Student: Which surface of the bacterial toxin RelE does this nanobody cover?

The target: MRIVGRDKLDEFCRAHADSRNWISNWIADTKSASWWSPQDIKAQYATASFLAENRVIFNVKGNRYRMEVLVAYNTGVVIIRWIGTHAEYTKRLS

The starting nanobody: QVQLVESGGGLVRTGGSLRLSCAASGSLSDDYEFKWYRQAPGLQREWIATITSEGIIIYASSVEGRFTGSRENEETVYLYLNNLEPEDTAVYYCEVYDWDTDASYWGQGTQVTVSS

Predicted starting complex, target first:
């Protein structure tokens, strides 16, 4: 997959150093992955949530952080839309 | 505040084409996206496409290959409707979602009617 919007991850890692290794591994794994459907992501990230409109939520560092992406399965693109704490994510939902 | 105006809807015969436009007025942040939706009578609103501020376009599988999105500029997007069928008859809506403010703005919709 090609990743777009990595600036959000770089900024988050500066503010949340404990997330750096997980995010680095996710970037490497995603770049080498070929996701054609939500099932391909689920097979690699069992705790991922699949929302409408090609949105996917990853659990970062267990349940500490959330990352929302858009996935263009037909073009092999993953777009970083948002990353934050569990509390910030819950506030966005209300 | 952001206001959205959809235009370009109308009556067209089966197999015809239309171009919808969505124009935003007001202040957008640097991190936003345009989305296209449609709603036929008695049905739930259906997502059609997302057009990111980076110019990446994501389509729902239901319209893949027939509909094409494009971005004219930061405030205006198009949706090209090709090979239209009666089942494409709906009100077509534009949304802008601003990721910096978590704000959602909607247009009033534009009617598309496809006759057999």
């Amino acid at each position: 997959m090609r990743i777009v919007g990595r600036d959000k991850l770089d900024e988050f890692c500066r503010a949340h150093a404990d997330s750096r290794n997980w995010i680095s591994n996710w970037i490497a794994d995603t770049k080498s992955a070929s996701w054609w459907s939500p099932q391909d992501i689920k097979a690699q990230y069992a705790t991922a949530s699949f929302l409408a409109e090609n949105r996917v939520i990853f659990n970062v560092k267990g349940n500490r952080y959330r990352m929302e992406v858009l996935v263009a399965y037909n073009t092999g693109v993953v777009i970083i839309r948002w990353i934050g704490t569990h509390a910030e994510y819950t506030k966005r939902l209300s | 505040q952001v206001q959205l105006v959809e235009s370009g809807g109308g009556l067209v015969r089966t197999g015809g084409s239309l171009r919808l436009s969505c124009a935003a007025s007001g202040s957008l942040s640097d991190d936003y996206e345009f989305k296209w939706y449609r709603q036929a009578p008695g049905l739930q609103r259906e997502w059609i496409a997302t057009i990111t501020s980076e110019g990446i376009i994501i389509y729902a599988s239901s319209v893949e290959g027939r509909f094409t999105g494009s971005r004219e500029n930061e405030e205006t997007v198009y949706l090209y409707l090709n090979n239209l069928e009666p089942e494409d008859t709906a009100v077509y809506y534009c949304e802008v979602y601003d990721w910096d403010t978590d704000a959602s703005y909607w247009g009033q919709g534009t009617q598309v009617t496809v006759s057999s």

Tutor: Mostly a face of strands, where hydrophobic V4, L70 and I79 lie among charged E68 and R81. The site extends to the target's loop residues E53 and N54 and its helical K8 and R92. Numbering runs sequentially along each chain, with no antibody scheme. All structures and binding effects here are computed, not measured. Each step makes one mutation in the incumbent, the best nanobody so far.

Student: Quick sanity check on E33→A in CDR1: predicted gain, loss, or wash?

Tutor: A wash. E33 forms a salt bridge with the target's R81, whereas alanine makes no lasting contact, and the binder's W99 also loses touch with target W82. That bridge seems dispensable, perhaps because the binder's D31 and E54 also pair with R81. The starting design stays.

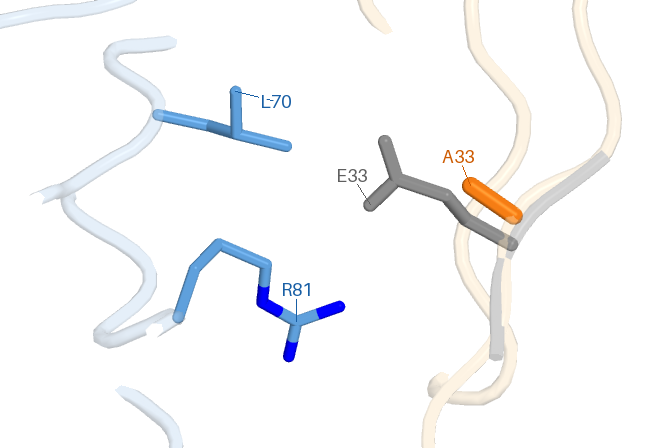
E33→A near target L70 and R81, with the old side chain gray, the new one orange and target residues blue. Throughout, dashed lines are the polar contacts of just the one model drawn; some don't hold up in repeat predictions, and the text doesn't count them.

Student: How would Y32→K, next door, change the interaction?

Tutor: It would weaken it greatly, by prediction. Y32 only grazes the target's R81, yet the lysine variant cannot be placed with confidence. So slight a contact doesn't explain that. The ring may support CDR1, or a positive charge may be unwelcome here.

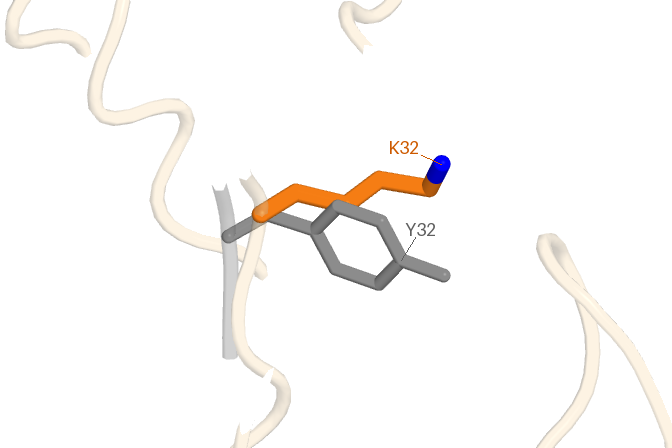
Y32→K, with no target residue close enough to draw.

Student: Is I58→N in CDR2 predicted to strengthen or weaken binding?

Tutor: To weaken it sharply. I58 rests against the target's N54 and L70, and with asparagine there is no reliable pose. A polar amide is probably a poor cover for that leucine.

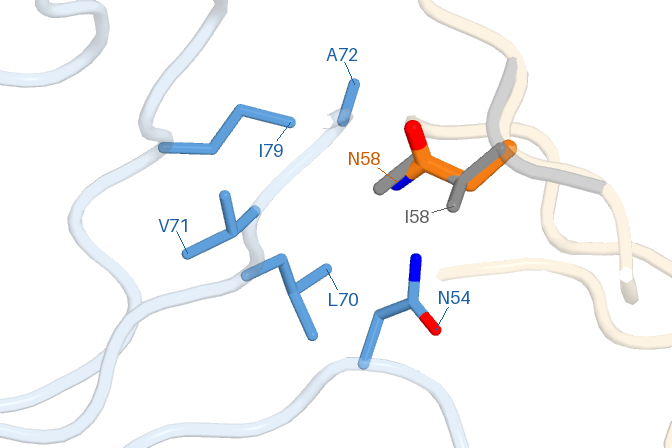
I58→N laid onto the earlier design's pose, with target N54, L70, V71, A72 and I79.

Student: And E54→L, also in CDR2: gain, loss, or wash?

Tutor: A predicted loss. The glutamate lies against the target's V4 and forms a salt bridge with its R81. Leucine cannot make the bridge and only brushes V4, so the added hydrophobicity seems to buy nothing.

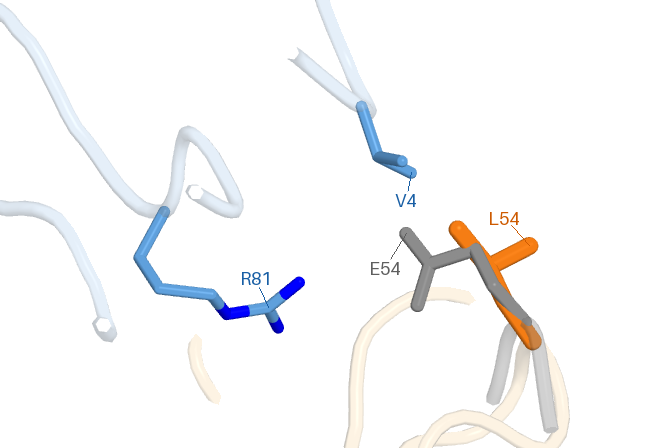
E54→L with target V4 and R81.

Student: What would D102→T in CDR3 do to the interaction?

Tutor: Strengthen it greatly, the predictions say. D102 both touches the target's R92 and pairs with its charge. Threonine keeps only the packing, but the backbone of binder W99 gains a hydrogen bond to R92. Meanwhile the binder's D31 and W99 lose their contacts with target R81 and W82, respectively. Without the acid, R92 may settle better against the loop. The T102 design becomes the incumbent.

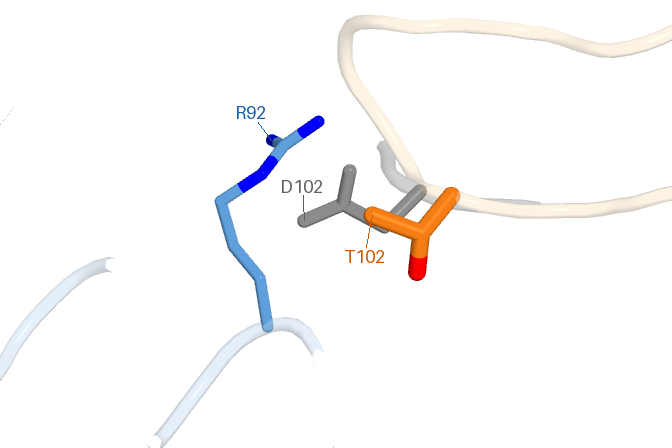
D102→T with target R92.

Student: Should we expect W99→Q in that loop to strengthen or weaken binding?

Tutor: Expect it to be far weaker. Tryptophan lies against the target's E68 and R81. Glutamine keeps the R81 contact and the backbone bond to R92, and even adds a hydrogen bond to R92, but it leaves E68. The binder's E54 also loses its bridge to R81, and its K35 comes close to that like charge. The extra bond apparently cannot replace a broad ring.

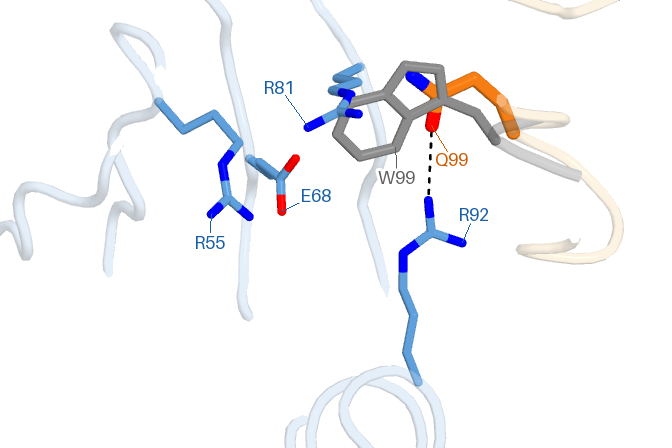
W99→Q with target R55, E68, R81 and R92.

Student: Quick check on I56→S in CDR2: gain, loss, or wash?

Tutor: A large computed loss. Isoleucine spans the target's V4 and I79, while serine reaches only I79. A small hydroxyl side chain probably leaves this hydrophobic patch poorly covered.

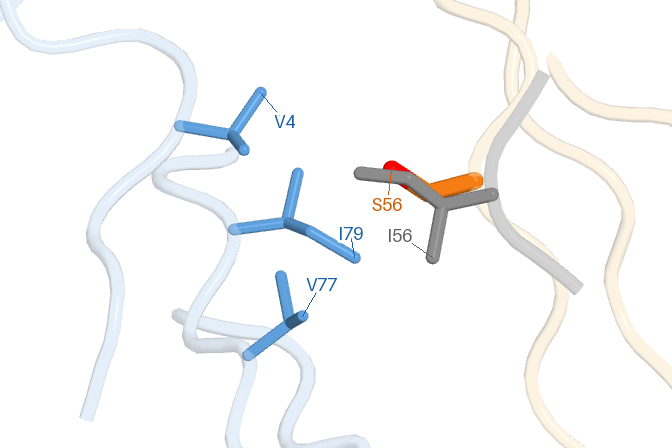
I56→S with target V4, V77 and I79.

Student: How would E33→K change things?

Tutor: Predicted binding would fall steeply. The glutamate's bridge to target R81 is no longer possible, and no convincing pose emerges. Since alanine is tolerated here, the likely trouble is what lysine brings: a long, positive side chain facing an arginine.

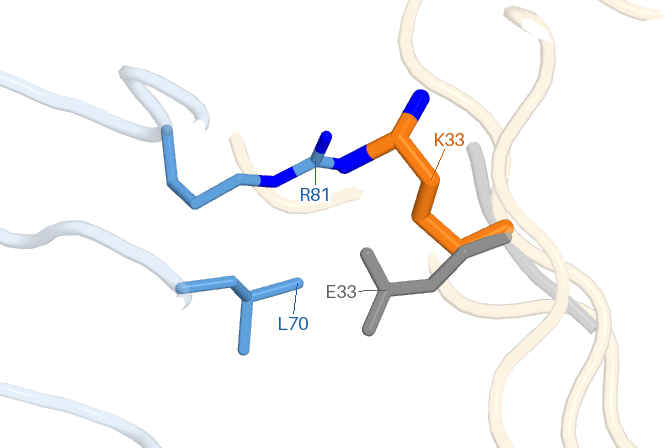
E33→K with target L70 and R81.

Student: Is the T102→S variant predicted to bind more strongly or more weakly?

Tutor: More weakly. Threonine sits against the target's R92, which serine hardly reaches. The binder's W99 trades its backbone bond to R92 for packing, and its D31 regains the bridge to target R81. Threonine's methyl group may help hold R92 in place, so the incumbent keeps T102.

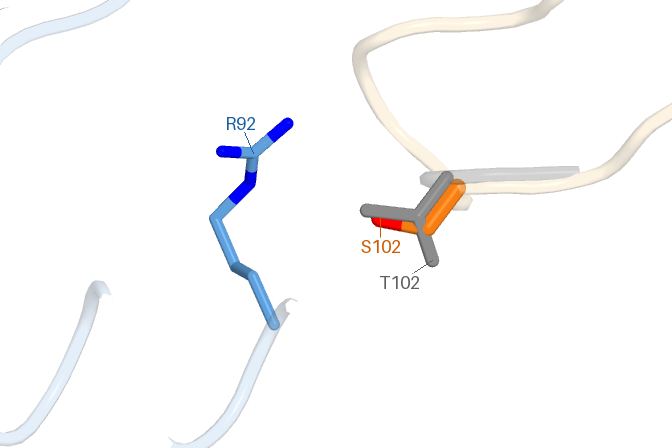
T102→S with target R92.

Student: Y97→E in CDR3: gain, loss, or wash?

Tutor: A heavy loss, as modelled. The tyrosine just skims target R92, and glutamate finds no steady partner, although the binder's D31 bridges to target R81 and its W99 packs against R92. These contacts don't account for the drop. The ring may help shape CDR3.

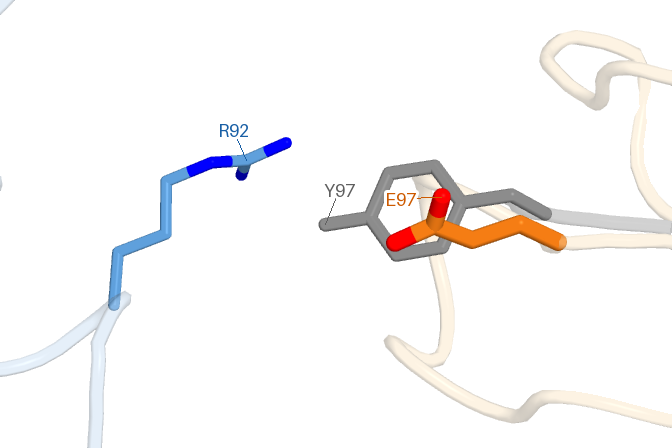
Y97→E with target R92.

Student: How would E33→D affect the interaction?

Tutor: It would strengthen it, by prediction. Aspartate keeps the salt bridge to target R81 and also packs against that arginine. Being a carbon shorter, it plausibly offers the same charge with a snugger fit. D33 joins T102 in the new incumbent.

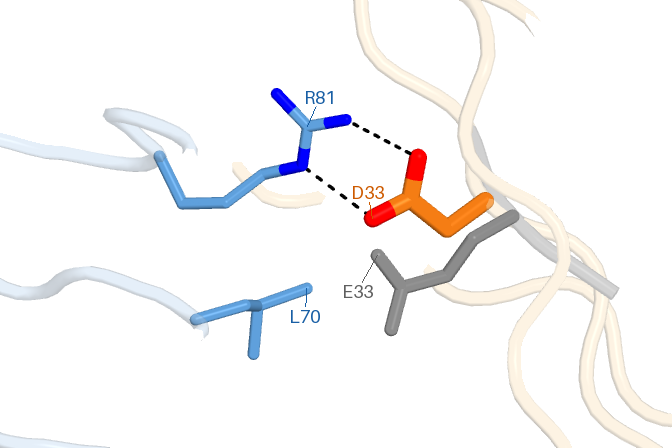
E33→D with target L70 and R81.

Student: Is D33→M predicted to strengthen or weaken binding?

Tutor: To weaken it badly. Methionine touches the target's L70 but gives up both the packing and the bridge with R81. The binder's T52 comes off R81 too, though its D31 pairs with it again. Together with lysine, this suggests that long side chains lacking a negative charge fit poorly here.

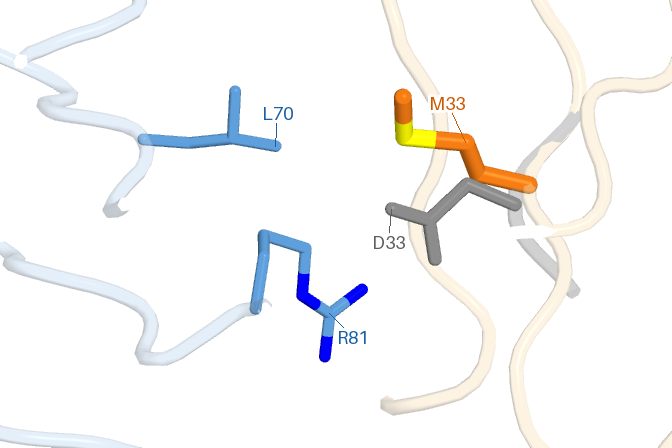
D33→M with target L70 and R81.

Student: Sanity check on E54→G: gain, loss, or wash?

Tutor: A large predicted loss. Glycine gives up both target V4 and the bridge to R81, and the binder's D33 and T52 stop packing on that arginine. New contacts from binder D31 to target R81 and binder I58 to target I79 don't compensate. Removing the side chain may also loosen CDR2.

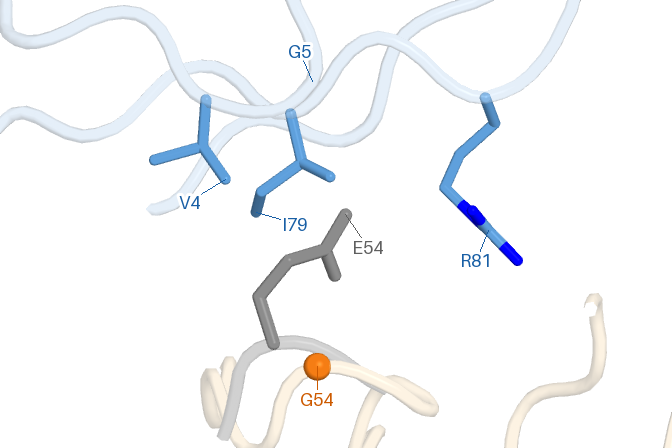
E54→G with target V4, G5, I79 and R81.

Student: Then how would E54→Q change the interaction?

Tutor: It likely wouldn't change predicted binding. Glutamine loses the bridge to target R81 but stays against V4. As with glycine, binder D31 picks up R81 while D33 and T52 stop packing there. Set beside leucine and glycine, this suggests that a polar side chain long enough to lie on V4 matters more than the charge. The incumbent keeps E54.

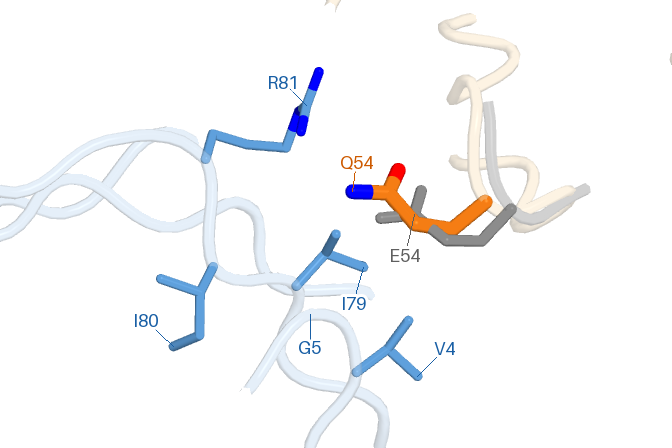
E54→Q with target V4, G5, I79, I80 and R81.

Student: Is I58→L predicted to help or hurt binding?

Tutor: Neither; it stays about the same. In the incumbent, I58 touches the target's N54, L70 and A72. Leucine exchanges L70 for V71, and binder D33 stops packing on target R81. Given the asparagine result, hydrophobic bulk seems to count for more than the exact branching. I58 stays.

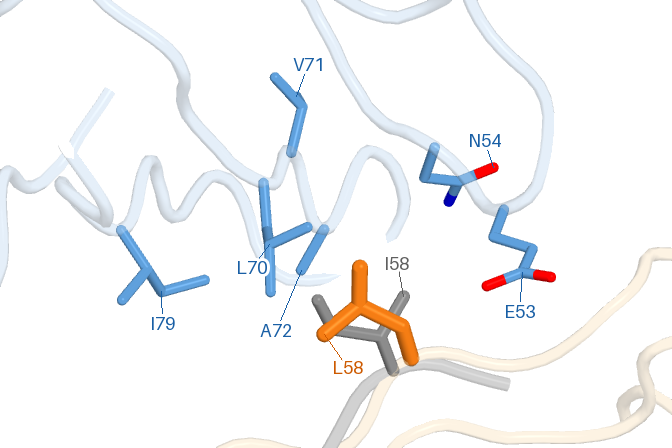
I58→L with target E53, N54, L70, V71, A72 and I79.

Student: W99→M: gain, loss, or wash?

Tutor: A major loss in the predictions. The tryptophan now covers target E68, L70 and R81. Methionine retains R81 and the backbone bond to R92 but lets go of E68 and L70, while binder D33 again stops packing on R81. A flexible hydrophobic chain seems too narrow for this surface.

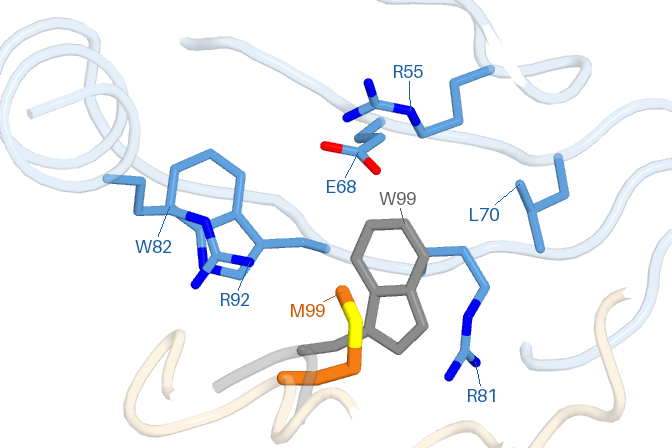
W99→M with target R55, E68, L70, R81, W82 and R92.

Student: What would D33→S do to the interaction?

Tutor: Probably nothing much, going by the computation. Aspartate's bridge and packing with target R81 dwindle to a faint touch. Binder T52 also leaves R81, while W99 gains contact with target R55. As with alanine, a small neutral residue is tolerated, so the bridge alone may not explain aspartate's edge over glutamate. D33 is retained.

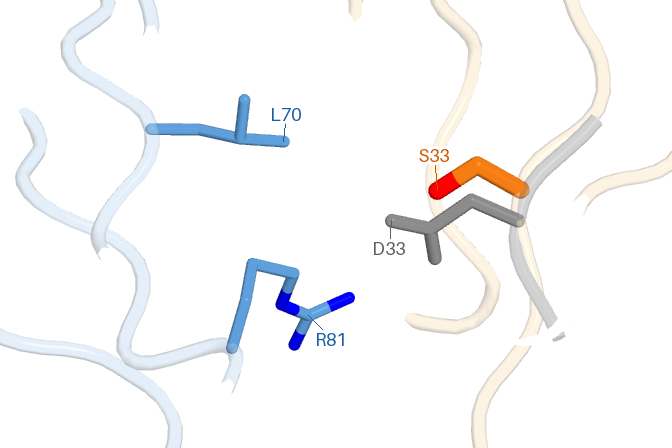
D33→S with target L70 and R81.

Student: Is W99→F predicted to strengthen or weaken binding?

Tutor: To weaken it severely. Tryptophan reaches target E68, L70 and R81 and bonds to R92 through its backbone, whereas the phenylalanine variant has no trustworthy pose. Aromatic character alone appears insufficient. The larger indole ring, perhaps with its NH, may be what fits.

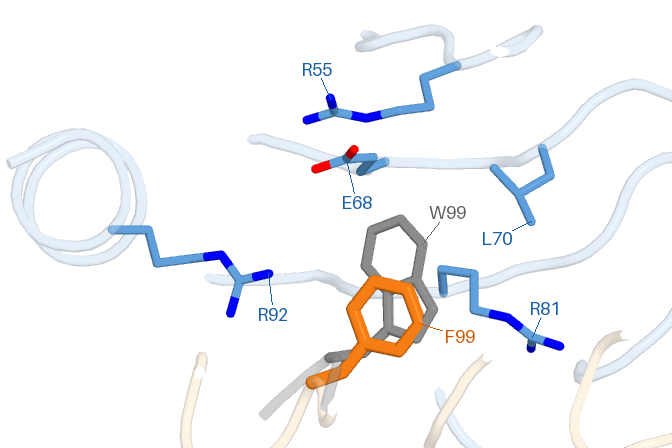
W99→F laid onto the earlier design's pose, with target R55, E68, L70, R81 and R92.

Student: Which design comes out best overall?

Tutor: The one carrying D102→T and E33→D, predicted to bind far better than the start, with a confidently modelled interface.

Its sequence: QVQLVESGGGLVRTGGSLRLSCAASGSLSDDYDFKWYRQAPGLQREWIATITSEGIIIYASSVEGRFTGSRENEETVYLYLNNLEPEDTAVYYCEVYDWDTTASYWGQGTQVTVSS

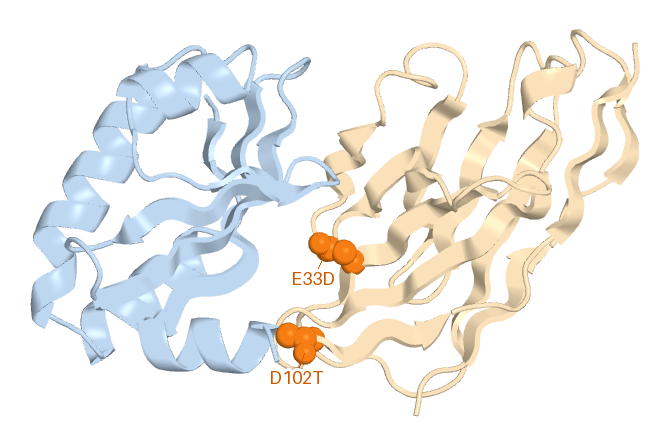
The final complex, with the target pale blue, the binder pale orange and the side chains that differ from the start as orange spheres.

Student: So what does this target want from a binder?

Tutor: The predictions favor tryptophan at binder position 99, spread over the target's E68, L70 and R81, and threonine at 102, against R92. In CDR2 they favor hydrophobic side chains: isoleucine at 56 on target I79, and isoleucine or leucine at 58 by target N54 and A72. Position 54 suits glutamate or glutamine lying on target V4. Position 33, facing target R81, suits aspartate, with small neutral residues tolerated.

Other modelled contacts go untested by mutation. The binder's D31 pairs with target K8, its K35, Y37 and W47 gather around target E53, its T52 touches target R81, and its E64 hydrogen-bonds to target N74.

The predictions argue against lysine or methionine at binder position 33, leucine or glycine at 54, small polar residues at 56 or 58, and smaller substitutes for W99. They also favor keeping Y32 and Y97, despite their faint contacts. And although the site is rich in arginine, an added acid or salt bridge is no assurance of better predicted binding: close fit seems to matter more.